A methionine sat in the middle of the site, on a target helix, with acidic side chains close by. The target was phage tail protein X from Veillonella, and the binder was a helical minibinder of 78 residues.

The target sequence was: MAIKYTTRLGDMWDVIAKEQMGDERFMSVLMKANPDYINYDMLPSGITLNIPSVTKKTIVNLPPWRR

The starting design was: SEFSEEEIKFLRAMFKNILKHYLRKYPNKKPTKEDLVAFAVEFIRAFLEDEDEDSEEFQLILKLMKEFIDEYLKKLNQ

Here is the predicted structure of the unmutated complex.
Amino acid sequence: MAIKYTTRLGDMWDVIAKEQMGDERFMSVLMKANPDYINYDMLPSGITLNIPSVTKKTIVNLPPWRR
Amino acid sequence: SEFSEEEIKFLRAMFKNILKHYLRKYPNKKPTKEDLVAFAVEFIRAFLEDEDEDSEEFQLILKLMKEFIDEYLKKLNQ
Repeated sequence: MAIKYTTRLGDMWDVIAKEQMGDERFMSVLMKANPDYINYDMLPSGITLNIPSVTKKTIVNLPPWRR
Repeated sequence: SEFSEEEIKFLRAMFKNILKHYLRKYPNKKPTKEDLVAFAVEFIRAFLEDEDEDSEEFQLILKLMKEFIDEYLKKLNQ
């Protein structure tokens, strides 16, 4: 099942990645899945993004001080 | 280079957002090259699904990120 996210005012790639994918470090995967919008620093509200599935085992296991 | 123009545009957009995340996380710290490189490595790992840092693809992306970091730091010091 494809997961969709509709942007809100002030949304940014790193924040969306943290909230929807569990970690800011997935923002590059998120951007790759939504190439029409990569040039935005702050996303317009009302845009529908695809939320890709990712393996996050290594990032989840990082020590807390590196997060 | 090993990257197409479209890939370079994506990687530059990726760097721009890594940098913005860094600056929001550390708003009162003057960034060093070493800090920005270490920070960027974690995003490259996520992008390549934890490929070995010794891989050719990882090192090519890291090299380009270091070039972007150098450009940014040069502008800060002018």

Every structure and outcome here came from a computer prediction, and binding was never measured.

That methionine was M27. The binder's first helix ran across it, from target I38 and M31 to D14 and E24, while its second helix covered target R25, F26 and S28. The starting design served as the initial running best.

The first mutant was K16R/R24G/F43Y/F47W. Binder K16 and R24 had formed salt bridges with target D41 and D14, F43 had rested on E24, R25 and M27, and F47 on S28 and K32. Predicted affinity fell sharply. No reliable pose emerged, so contacts could not tell us which swap was responsible.

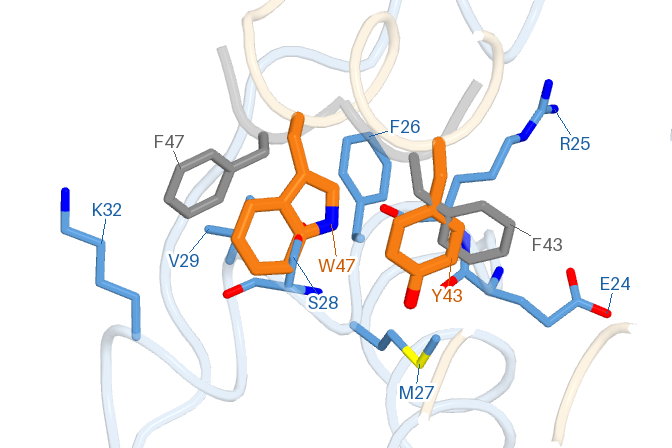
F47W and F43Y are overlaid on the earlier pose, with old side chains gray, new ones orange, and target residues including M27, S28 and K32 blue. These views use one predicted model apiece and draw its polar contacts as dashes; the text follows the consensus of the predictions, so the two can differ.

H21M/R24Q/F43M/F47I replaced the same arginine and phenylalanines, along with binder H21, which had hydrogen-bonded to target D14 and touched E24. The calculation strongly disfavored it and could not place the binder with confidence. Losing polar partners for D14 and both aromatic rings at once may have been too much.

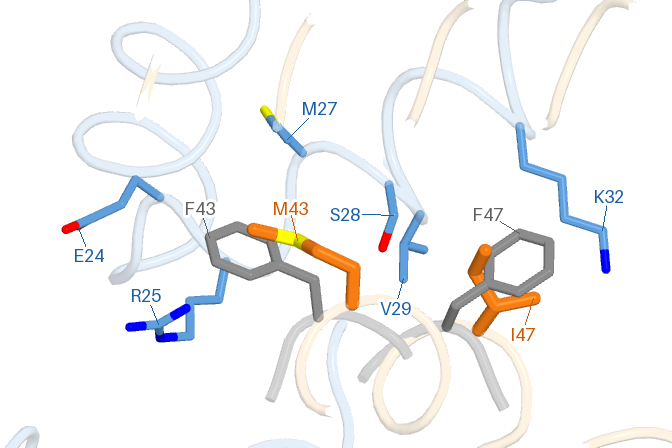
F43M and F47I are shown beside target R25, M27, S28 and K32.

In A13W/I18F/R24K/D50L, the outgoing residues had contacted target I38, M27, D14 and T58, respectively. This was a far poorer predicted binder. Its position was uncertain, so crowding by the new rings remained only a guess.

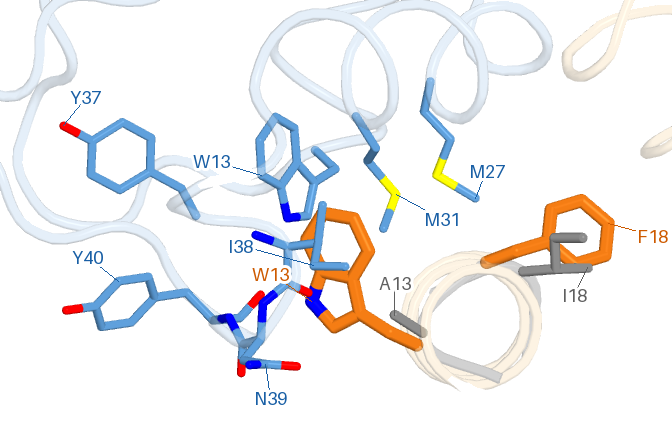
A13W and I18F are overlaid on the earlier pose, near target M27, M31 and I38.

Next came A13G/F43H/A46V/D50Q. Binder A13 had touched target I38, F43 and A46 had together covered E24 through M27, and D50 had touched T58. Predicted affinity rose, and this became the running best.

The binder shifted, leaving G13 just grazing I38. H43 lay on R25 and M27 with a backbone hydrogen bond to S28, V46 stayed on R25 and F26, and Q50 had no lasting partner. Binder F10 reached target P35, M14 reached M31, and N17 traded its contact with M27 for a hydrogen bond to the I38 backbone. The first helix seemed better seated, though no single swap could be credited.

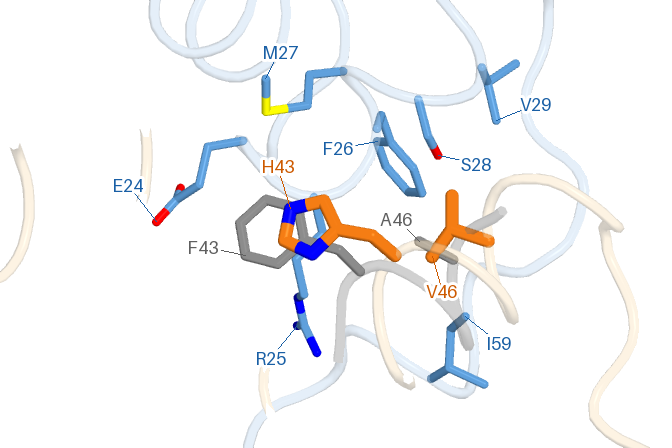
F43H and A46V are shown against target R25, F26, M27 and S28.

F47Y added a hydroxyl to a binder ring that lay on target S28 and K32. Predicted affinity was about unchanged, and the swap was not kept. Tyrosine preserved the packing and the backbone hydrogen bonds to both residues, suggesting that the hydroxyl added little. A salt bridge from binder E49 to K32 disappeared without evident cost.

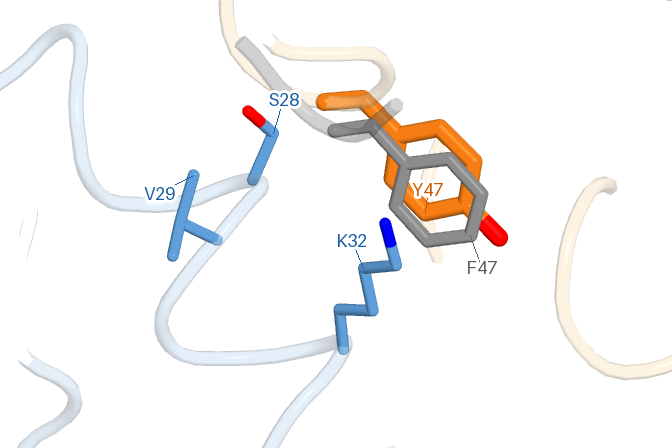
F47Y is shown beside target S28, V29 and K32.

Then came H21M/R24K/L48M/E49R. Binder H21 had hydrogen-bonded to target D14, R24 had touched M12 and paired with D14 and D41, E49 had paired with K32, and L48 had no regular partner. Predicted affinity decreased steeply. M21 still packed but lost the hydrogen bond, K24 kept only the D14 bridge, R49 moved to target I59, and M48 stayed out of contact. A weaker hold on the target's acidic patch was a plausible cause.

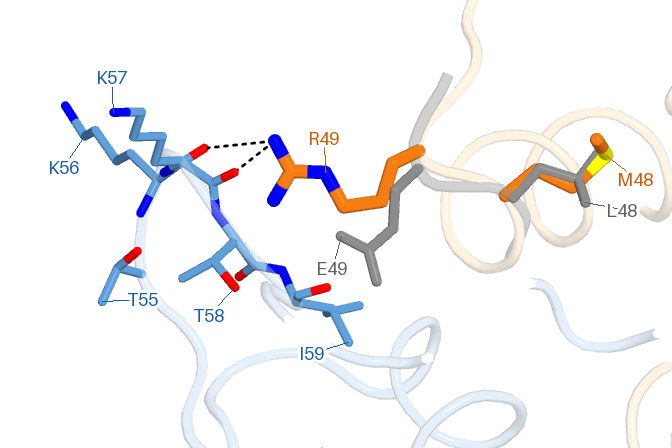
E49R and L48M are shown near target T55 through I59, with the old binder overlaid on the new pose.

Y72F removed a hydroxyl in the binder's third helix, from a residue with no steady contact with the target. The calculation favored it, making it the running best. F72 did not engage the target either, but the pose shifted and binder V46 met target L62. The effect was presumably indirect, perhaps through the packing of the binder's own helices.

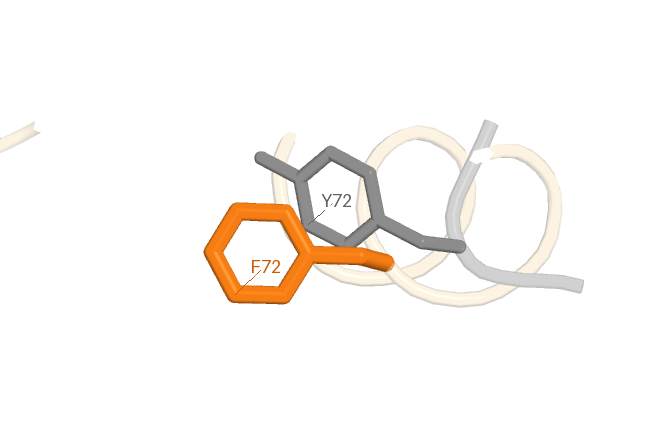
Y72F is shown with no target residue near enough to draw.

G13A restored a methyl group where the binder's glycine had only brushed target I38. It was predicted to destabilize the complex greatly. Alanine packed against I38 and the binder moved, gaining contacts with target W65 and R66 while F10 lost P35, M14 lost M31 and N17 lost W13. Even a methyl, it seemed, could prop the first helix out of its seat.

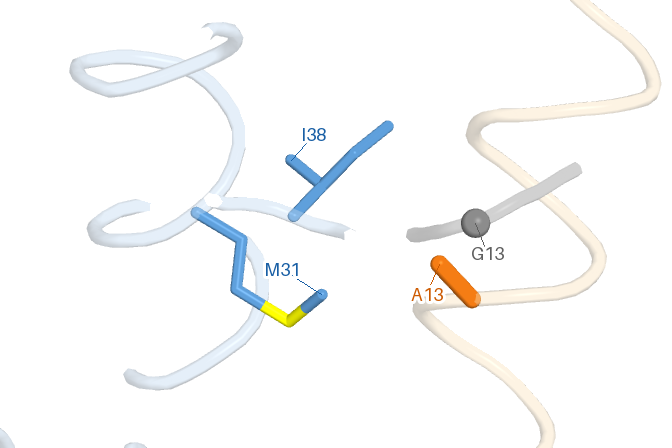
G13A is shown beside target M31 and I38.

G13A/M14F/R24Y/E42K combined that swap with others. Binder M14 had lain on target S28 and M31, R24 had held M12 and D14, and E42 had skimmed R25 and P63. Predicted affinity fell a long way, and no dependable pose remained. The alanine might have sufficed, given its effect alone.

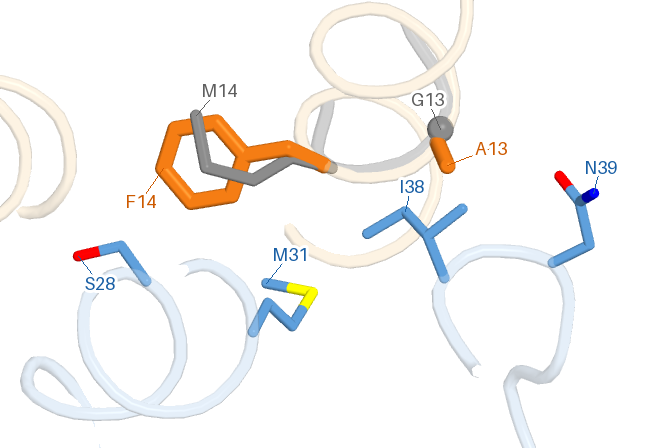
M14F and G13A are overlaid on the earlier pose, near target S28, M31 and I38.

H21R exchanged the binder histidine that hydrogen-bonded to target D14 and touched M27. The result was a poorer predicted binder. Arginine lay along D14, E24 and M27 without forming a salt bridge. As the pose shifted, binder K25 lost its bridge to E24 and V46 left target L62, so the bulky arginine may have cost its neighbors more than it supplied.

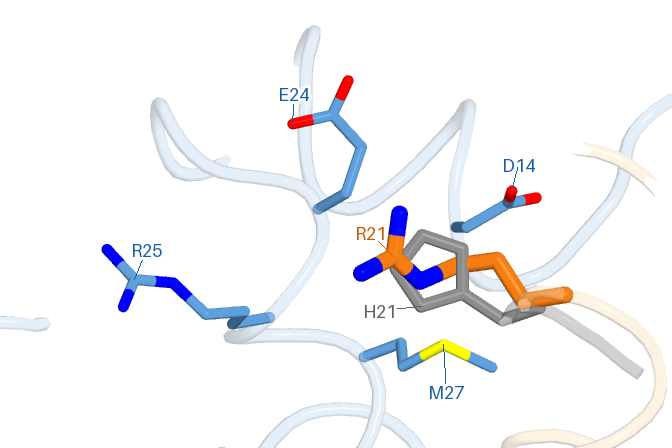
H21R is shown among target D14, E24, R25 and M27.

In F10Y/K25Q/H43Y/E51I, binder F10 had nestled among target M31, K32, P35 and I38. K25 had paired with E24, H43 had contacted R25, M27 and S28, and E51 had grazed N61. The calculation disfavored this mutant heavily. Y10 gained a hydrogen bond to the K32 backbone but lost P35, Q25 hardly reached E24, Y43 kept the histidine's contacts, and I51 found no partner. The lost charge pair and poorer fit at position 10 were the likeliest culprits.

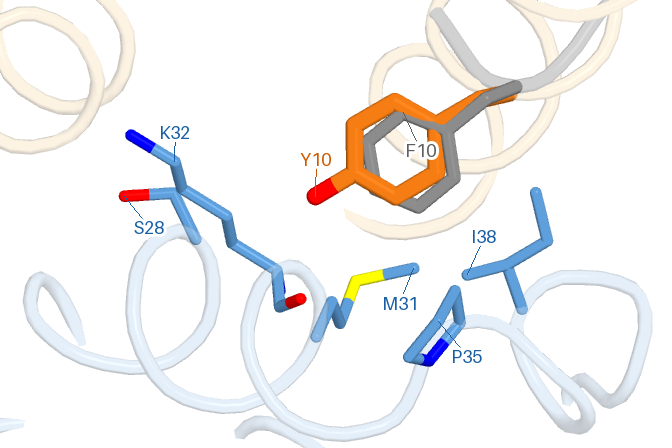
F10Y is shown among target M31, K32, P35 and I38.

R24M/H43R/F47Q/E51G removed the binder's salt bridge to target D14, the rings on either side of S28, and a glancing contact with N61. Predicted affinity decreased greatly. No trustworthy pose was available to explain why, although an arginine next to target R25 could have been repelled.

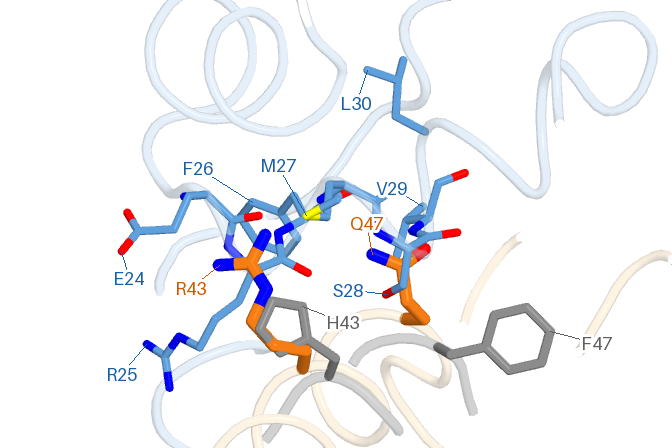
F47Q and H43R are overlaid on the earlier pose, near target R25, M27 and S28.

F10V shrank the binder side chain that lay among target M31, K32, P35 and I38. This single swap made a much poorer predicted binder. Valine reached only I38 and W65, and binder H43 and F47 lost their backbone hydrogen bonds to target S28. It was apparently too short to span the patch that the ring had covered.

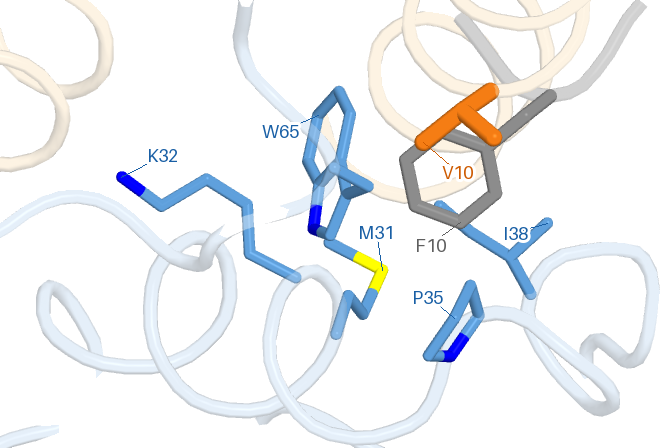
F10V is shown with target M31, K32, P35, I38 and W65.

For I18A/R24N/K25I/E42R, recall that binder R24 and K25 had paired with target D14 and E24. I18 had lightly touched M27 and M31, and E42 had skimmed R25 and P63. The swaps were predicted to destabilize the complex severely, and the binder had no settled position. Stripping positive charge from opposite the acidic patch was one possible reason.

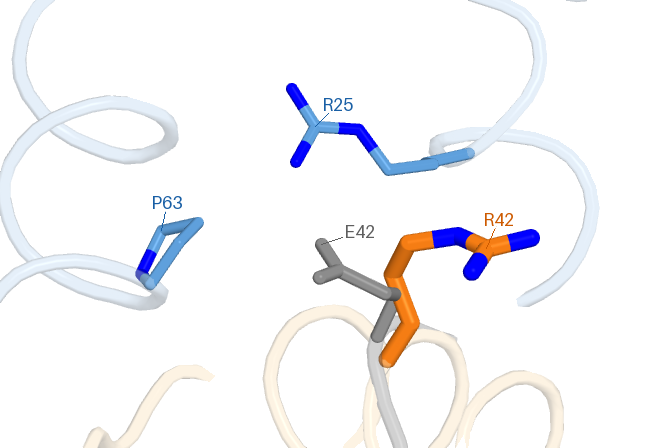
E42R is overlaid on the earlier pose, near target R25 and P63.

F10W/R24V/H43N/E53P altered the binder's ring at target P35, its bridge to D14, its histidine on R25 and M27, and a loop residue with no regular partner. Predicted affinity fell drastically. The pose was too uncertain for contacts to explain the loss.

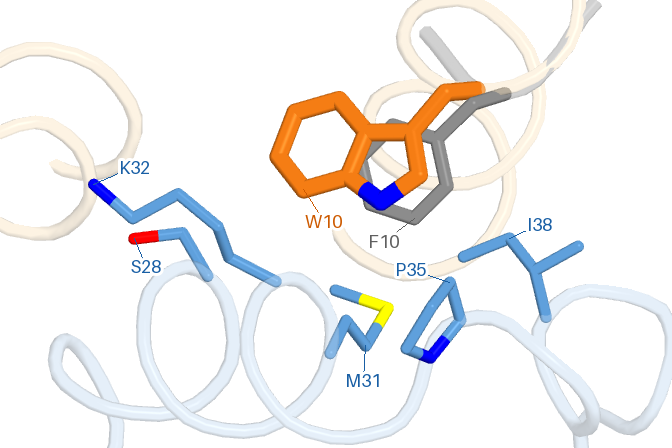
F10W is overlaid on the earlier pose, near target M31, K32, P35 and I38.

In H21K/A38E/V41S/R45Y, binder H21 had hydrogen-bonded to target D14 and R45 had rested on L62 and P63, while A38 and V41 had made no lasting contact. Predicted affinity increased, and the mutant became the running best.

K21 lay along D14 and M27 and formed a salt bridge with E24. E38 paired with target R66, S41 touched W65, and Y45 spread across L62, P63, P64 and W65. Binder Q50 also gained target V29 and V54, and E51 paired with K32, although F47 lost its backbone hydrogen bonds. A broader grip on the target's C-terminal end probably helped, since aromatic rings pack well on prolines, but the swaps were not tested separately.

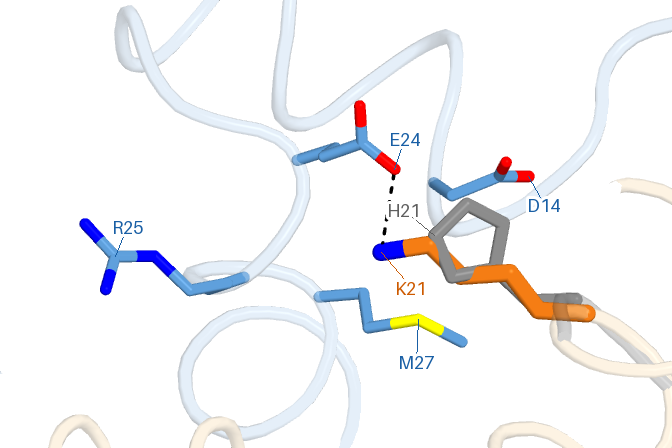
H21K is shown among target D14, E24, R25 and M27.

M14L/K21R/V46I/F47T changed that new lysine, together with binder M14 on target S28 and M31, V46 on R25 and F26, and F47 on S28 and K32. It was strongly disfavored by the calculation. L14 and I46 kept the same partners, while T47 traded K32 for V29. R21 bridged both D14 and E24, yet binder K25 again lost E24. Competition between those positive side chains, or the missing ring, may have outweighed the added bridge.

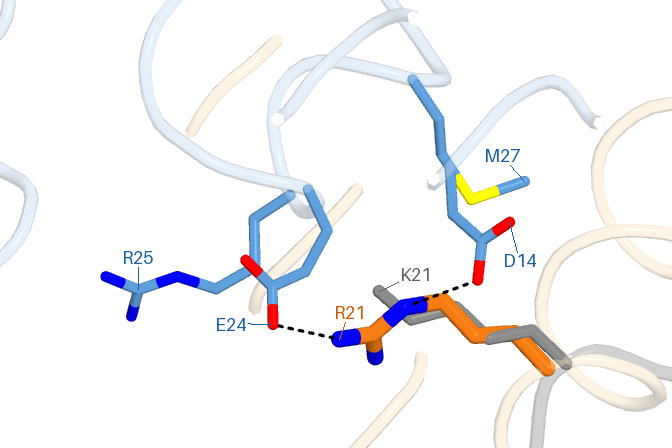
K21R is shown among target D14, E24, R25 and M27.

In N17Y/H43L/Y45L/F47Q, binder N17 had touched target W13 and M31 and hydrogen-bonded to the I38 backbone. H43 and F47 had flanked S28, and Y45 had covered L62 through W65. Predicted affinity fell steeply. Y17 reached widely, hydrogen-bonding to D14 and the W13 backbone, but the pose shifted and the I38 bond was gone. L43 kept the histidine's contacts, whereas L45 retained only P63 and Q47 only S28. The tyrosine's gains apparently could not repay the packing lost elsewhere.

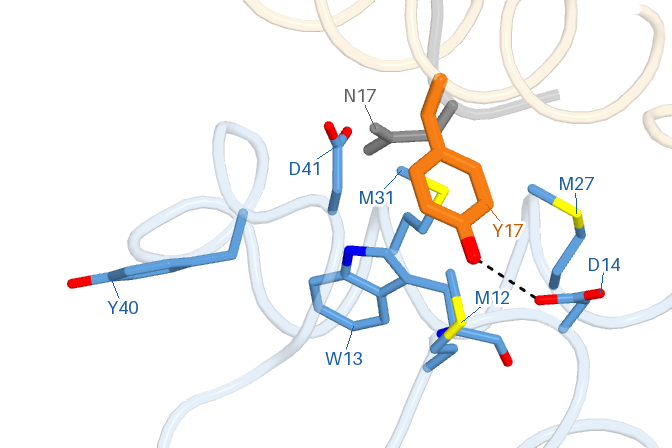
N17Y is shown among target M12, W13, D14, M27, M31 and D41.

The best design overall carried A13G/H21K/A38E/V41S/F43H/R45Y/A46V/D50Q/Y72F. It was a far better predicted binder than the start, with a confidently modelled interface.

Its sequence was: SEFSEEEIKFLRGMFKNILKKYLRKYPNKKPTKEDLVEFASEHIYVFLEQEDEDSEEFQLILKLMKEFIDEFLKKLNQ

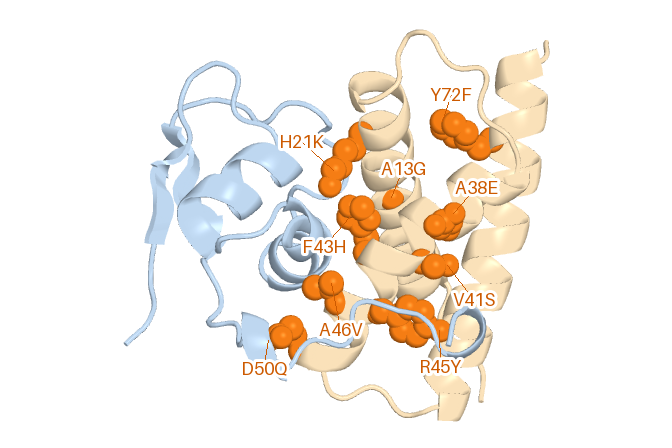
The final complex is shown with the target pale blue, the binder pale orange, and side chains that differ from the start as orange spheres.

So what did this target want? On the binder's first helix, the predictions favored phenylalanine at 10 over target M31, P35 and I38, and glycine at 13 for a close approach. Single swaps supported both, as well as phenylalanine at 72, away from the interface. With less direct evidence, they favored asparagine at 17 against the I38 backbone, and K21, R24 and K25 facing target D14 and E24.

On the second helix, they favored histidine at 43 and valine at 46 over target R25 through S28, and phenylalanine or tyrosine at 47 against K32. Binder E38, S41 and Y45 were favored as a group that engaged target L62 through R66. The things to avoid were added bulk at 13, a small side chain at 10, arginine at 21 and, probably, losing the ring at 47. Every mutant that replaced R24 also fared far worse in the predictions, though always in company with other swaps.